# Mutating a minibinder against a Holdemanella BlaI/MecI/CopY family transcriptional regulator

Target sequence: MKYIQFTKKENEIMDILWKHDVAMSANDIKLASKDLSINTIQQTLQKLLEIKYINVAGIGQNKKAITRLYRPVISEAEYVNSFIGEDTRAKISAYFVEHTDD

Starting binder: SVRERIRRAARELYRLAAGPDAEEDEEAANQLFEILLSLRRQNPRLANLFERLFRELARSPEWRSKRRSSSSGLSKSFAKAFGRKFKERLSQ

All structures and binding outcomes here are computed predictions, not experimental measurements.

## 1. I35→V

What does I35→V do to the starting binder, the first parent? Predicted affinity decreases sharply. From helix 2, I35 packs against target K91, I92, Y95 and F96, whereas the variant has no reliable binding pose. Valine is one carbon shorter and may underfill this largely hydrophobic patch.

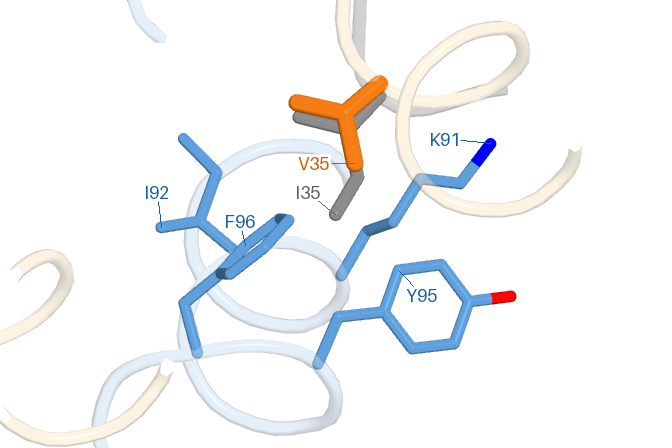
I35→V beside target K91, I92, Y95 and F96, with the old side chain gray, the new one orange and target residues blue. Only one of the repeated predictions is pictured each time, with dashes for its possible hydrogen bonds; the text counts only contacts that most of the models share.

## 2. A79→V

How does A79→V, in helix 5, fare? It gives a much poorer predicted binder. A79 rests against target F96, and with valine the complex cannot be modelled confidently. The space probably suits a small side chain better than a branched one.

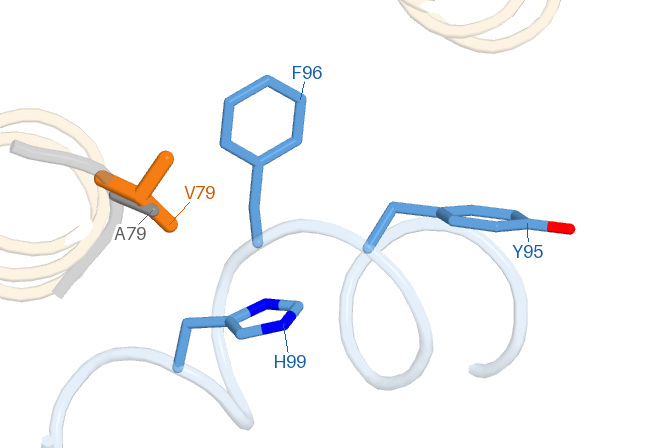
A79→V near target Y95, F96 and H99.

## 3. Q42→E/R45→E/R89→F

What follows from Q42→E/R45→E/R89→F? The variant is far inferior by the score, and its placement is uncertain. In the parent, Q42 hydrogen-bonds to target Q5, G85 and T88. R45 forms salt bridges with target D15 and E76, and R89 also pairs with E76. Putting glutamate near these acids is plausibly unfavorable, but no mutation is isolated.

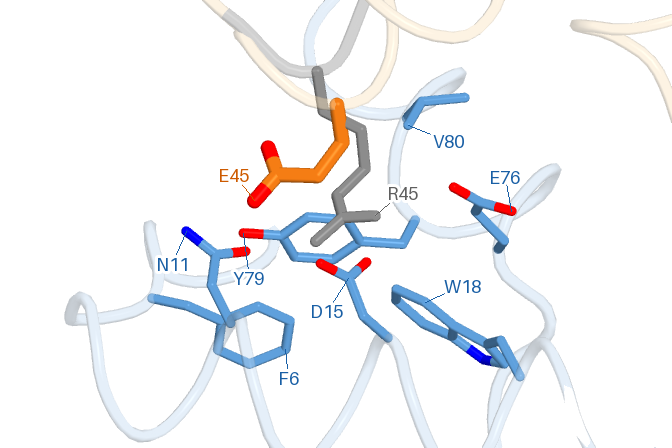
R45→E overlaid on the parent's pose, near target N11, D15, W18 and E76.

## 4. D25→K/N43→L/L46→G

How does D25→K/N43→L/L46→G compare with the parent? It is expected to hurt badly, and no dependable pose emerges. The binder's loop residue D25 makes no lasting contact, N43 lies against target F83, and L46 covers target V80, F83 and I84. Glycine removes that hydrophobic cover and may loosen helix 3, though the other mutations could contribute.

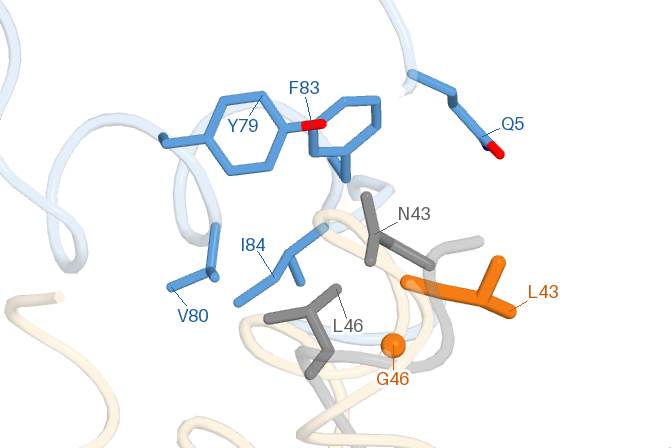
L46→G and N43→L overlaid on the parent's pose, near target V80, F83 and I84.

## 5. I35→F/Q42→Y/R89→Y

What is the effect of I35→F/Q42→Y/R89→Y? Predicted affinity decreases steeply, with no trustworthy complex to inspect. Aromatic rings replace the binder's packed isoleucine, hydrogen-bonding glutamine and salt-bridging arginine. Crowding or lost polar pairing could each be responsible.

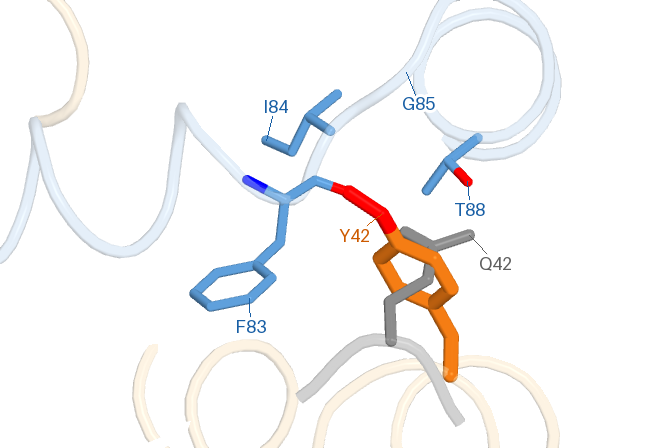
Q42→Y near target F83, I84, G85 and T88.

## 6. L39→Y

What happens with L39→Y in helix 2? The variant is a far poorer predicted binder. L39 sits against target T88, while the tyrosine version finds no convincing pose. The longer, rigid side chain may not fit between the two proteins.

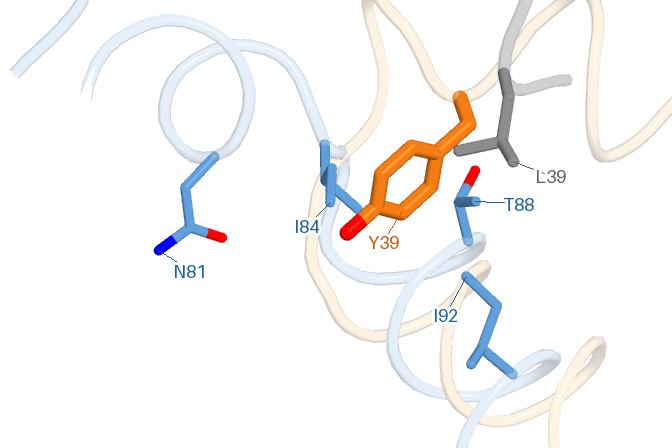
L39→Y overlaid on the parent's pose, near target I84, T88 and I92.

## 7. Q42→F/R89→L/L90→I

Where does Q42→F/R89→L/L90→I rank? It is greatly inferior by the score and cannot be placed with confidence. Phenylalanine cannot reproduce Q42's side-chain hydrogen bonds, and leucine lacks R89's charge. Isoleucine changes the shape of binder position 90, which meets target N81 and I84. These effects cannot be separated.

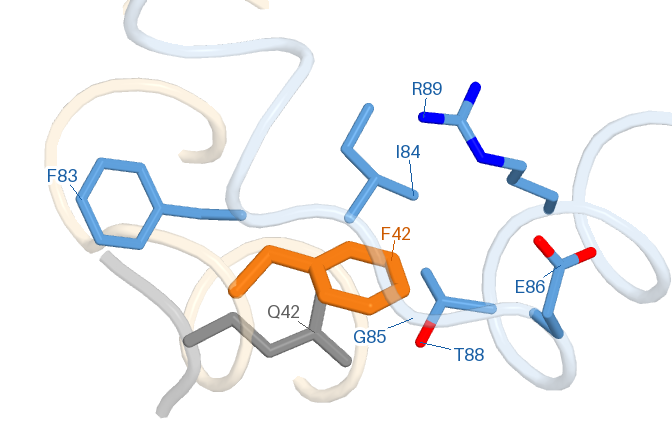
Q42→F overlaid on the parent's pose, near target F83, I84, G85 and T88.

## 8. A9→R/A28→S/L49→F

What does A9→R/A28→S/L49→F change? Predicted affinity increases greatly, and this variant becomes the parent. In helix 2, A28 only grazes target Y95, but S28 hydrogen-bonds to it through both backbone and side chain. In helix 3, L49 only brushes target V80, whereas the larger F49 packs against V80 and E76. Binder position 9 has no steady contact before or after.

Elsewhere, binder R45 gains packing with target D15 and binder F86 with target I84, while binder L32 loses target F96. Both S28 and F49 plausibly turn marginal contacts into useful ones, but neither is tested alone.

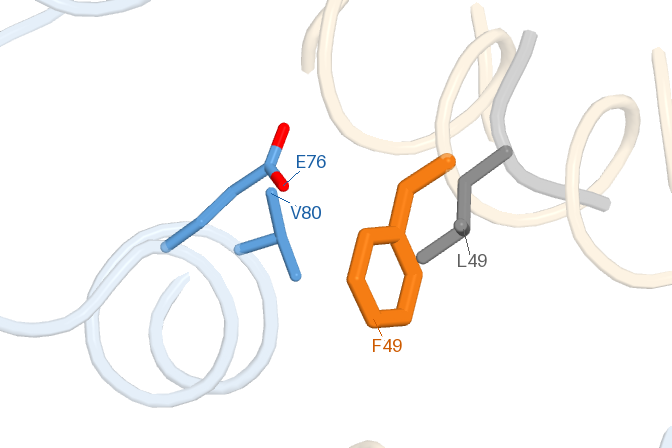
L49→F beside target E76 and V80.

## 9. R89→Q

How does the new parent respond to R89→Q in helix 5? The mutation is expected to help and is carried forward. In this parent, R89 no longer holds its starting salt bridge and merely skims target A77, as does Q89. The contacts do not explain the gain.

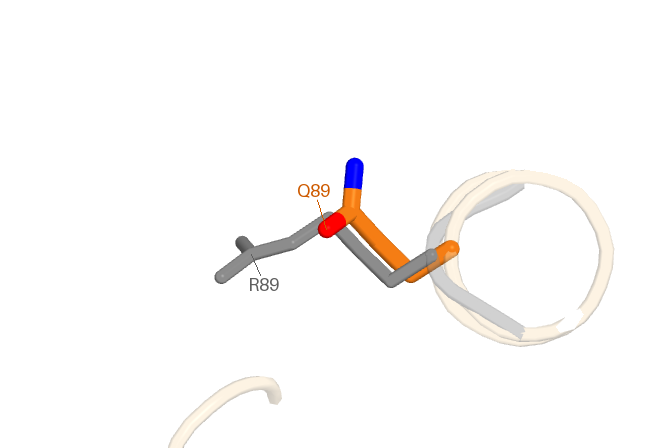
R89→Q, with no target residue close enough to draw.

## 10. Q92→M

What comes of Q92→M at the binder's C-terminus? Predicted affinity decreases. Q92 lightly touches target S75 and A77, but M92 keeps no steady contact. Binder L90 trades target I84 for A77, and binder N43 loses a hydrogen bond to target Q5. A polar residue may suit this exposed end better.

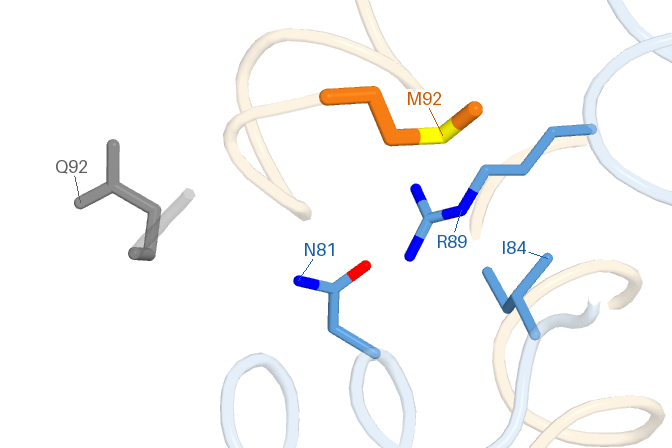
Q92→M near target N81, I84 and R89, with the parent overlaid on the new pose.

## 11. L46→Y

What does L46→Y do in helix 3? It is expected to hurt severely. Leucine fits against target V80, F83 and I84, and tyrosine leaves the pose unresolved. Together with the earlier glycine variant, this suggests that the patch prefers a medium-sized aliphatic side chain.

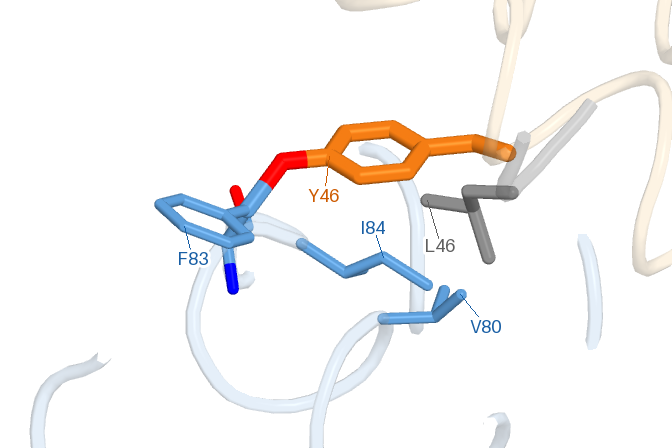
L46→Y beside target V80, F83 and I84.

## 12. P44→E

How does P44→E, at the start of helix 3, turn out? The variant is a better predicted binder and becomes the parent. P44 has only a glancing contact with target Q5, and E44 has no persistent one. Glutamate often suits a helix's first turn, but the contacts offer no explanation.

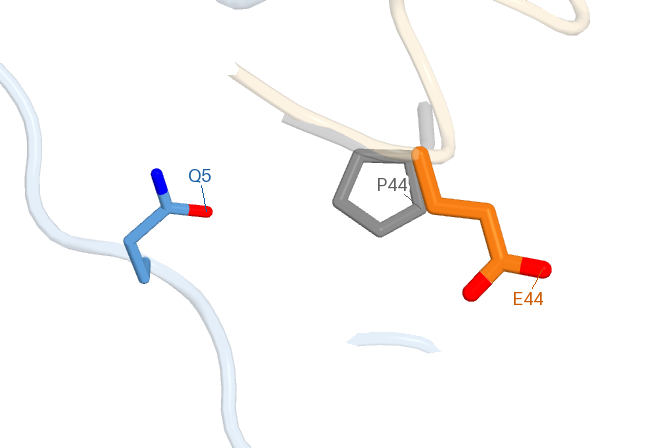
P44→E near target Q5.

## 13. Q92→M

What does Q92→M do in the parent carrying E44? It is again inferior by the score. Glutamine's light contacts with target S75 and A77 give way to a faint one with target E78. Binder L90 again exchanges target I84 for A77, so that shift may be part of the cost.

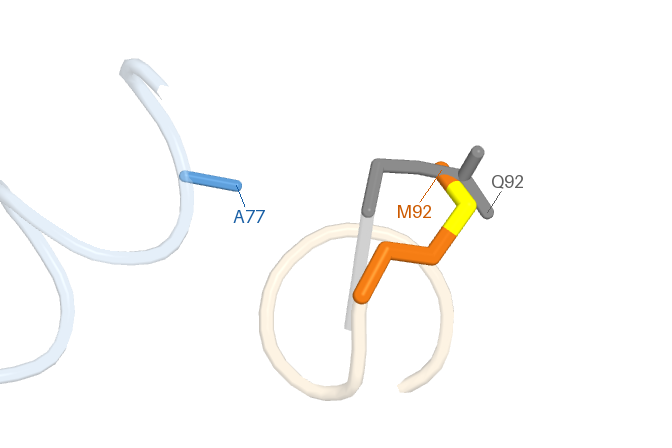
Q92→M near target A77.

## 14. Q31→E/R45→E/A79→S

What results from Q31→E/R45→E/A79→S? Predicted affinity decreases greatly. Binder positions 31 and 79 keep their contacts with target Y95 and F96, respectively. E45 still packs against target W18, Y79 and V80, but it loses arginine's hydrogen bond to N11, and the salt bridges with D15 and E76 become like-charge encounters.

Binder F49 also loses target A77, while binder N43 and F50 gain target Y79 and I92, respectively. Repulsion at position 45 is the likeliest cause, although it is not isolated.

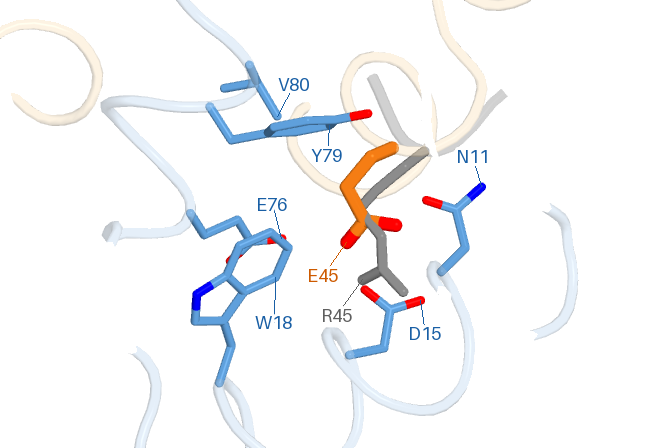
R45→E among target N11, D15, W18, E76, Y79 and V80.

## 15. Q92→I

How does Q92→I compare with the parent? It yields a much poorer predicted binder. The binder's last residue leaves target S75 and A77 and only brushes target R89. As with methionine, a nonpolar end seems unsuitable, though such light contacts hardly explain so large a loss.

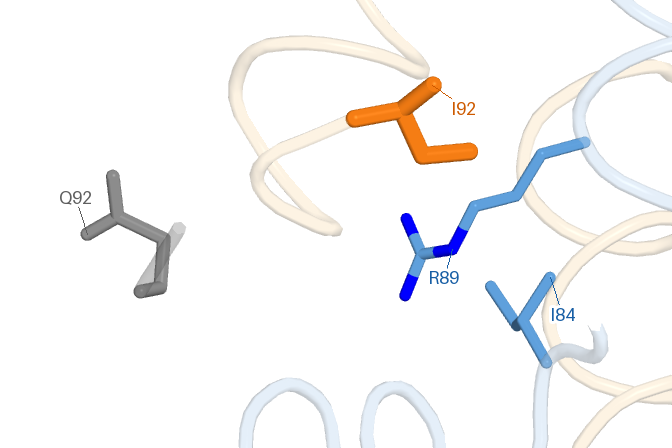
Q92→I near target I84 and R89, with the parent overlaid on the new pose.

## 16. L74→V

What is the result of L74→V, in a binder loop? Predicted affinity is essentially unchanged, and the parent stays. L74 packs against target Y95, which the shorter valine scarcely reaches, while binder Q92 gains a backbone hydrogen bond to target S75. The leucine contact may be dispensable, or the changes may offset each other.

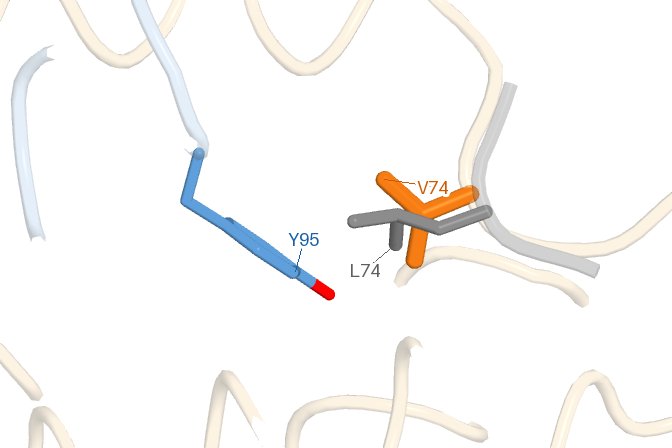
L74→V beside target Y95.

## 17. Q31→L/F54→D/F82→V

What does Q31→L/F54→D/F82→V bring? The variant is far inferior by the score and has no credible pose. In the parent, Q31 lies against target Y95, while F54 and F82 both pack against target F96. Replacing those rings with a charge and a smaller side chain probably disrupts the cluster, and perhaps the binder's core, but the individual effects are unknown.

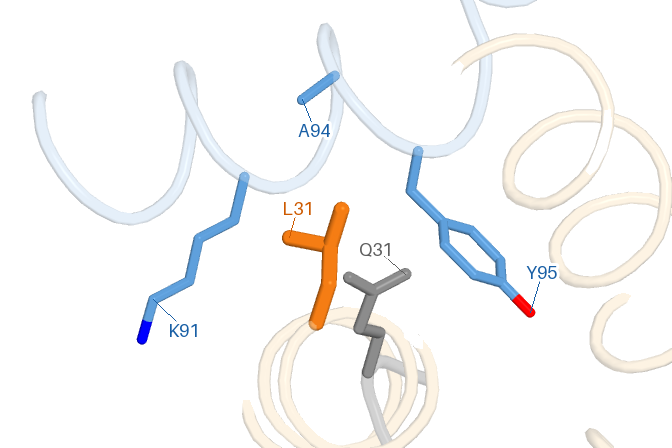
Q31→L overlaid on the parent's pose, near target K91, A94 and Y95.

## The final design and what the target wants

The best design carries A9→R/A28→S/P44→E/L49→F/R89→Q. It is a far better predicted binder than the start, and its interface is modelled with confidence.

Final sequence: SVRERIRRRARELYRLAAGPDAEEDEESANQLFEILLSLRRQNERLANFFERLFRELARSPEWRSKRRSSSSGLSKSFAKAFGRKFKEQLSQ

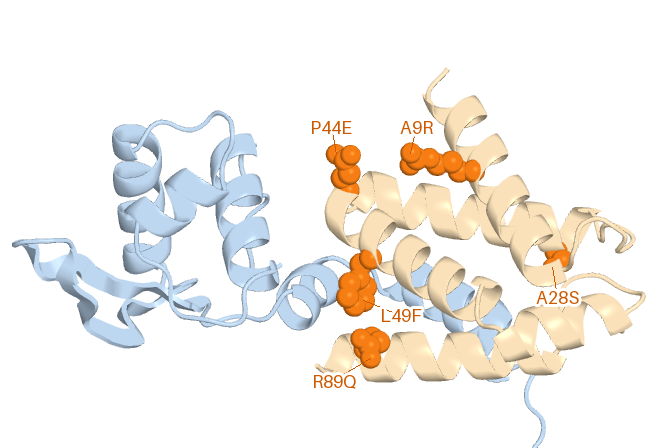
The final complex, with the target pale blue, the binder pale orange and mutated side chains as orange spheres.

The predictions favor closely fitted hydrophobic side chains: binder I35 against target K91, I92 and Y95, L39 against T88, and L46 against V80, F83 and I84. Target F96 is met by the binder's small A79 and aromatic F50, F54 and F82. Binder F86 and L90 add packing at target I84.

Around this core, the models favor positive charge, with binder R45 facing target D15 and E76 and binder R52 also pairing with E76. Binder Q42 supplies hydrogen bonds to target Q5, G85 and T88. The binder's S28 at target Y95 and F49 at target V80 are favored as part of a group. Its E44, Q89 and Q92 are preferred despite little direct contact.

The predictions argue against shortening the binder's I35, branching at position 79, tyrosine at 39 or 46, and a nonpolar residue at 92. Evidence from combined mutations also discourages an acid at 45, replacing Q42, and removing the rings at 54 and 82.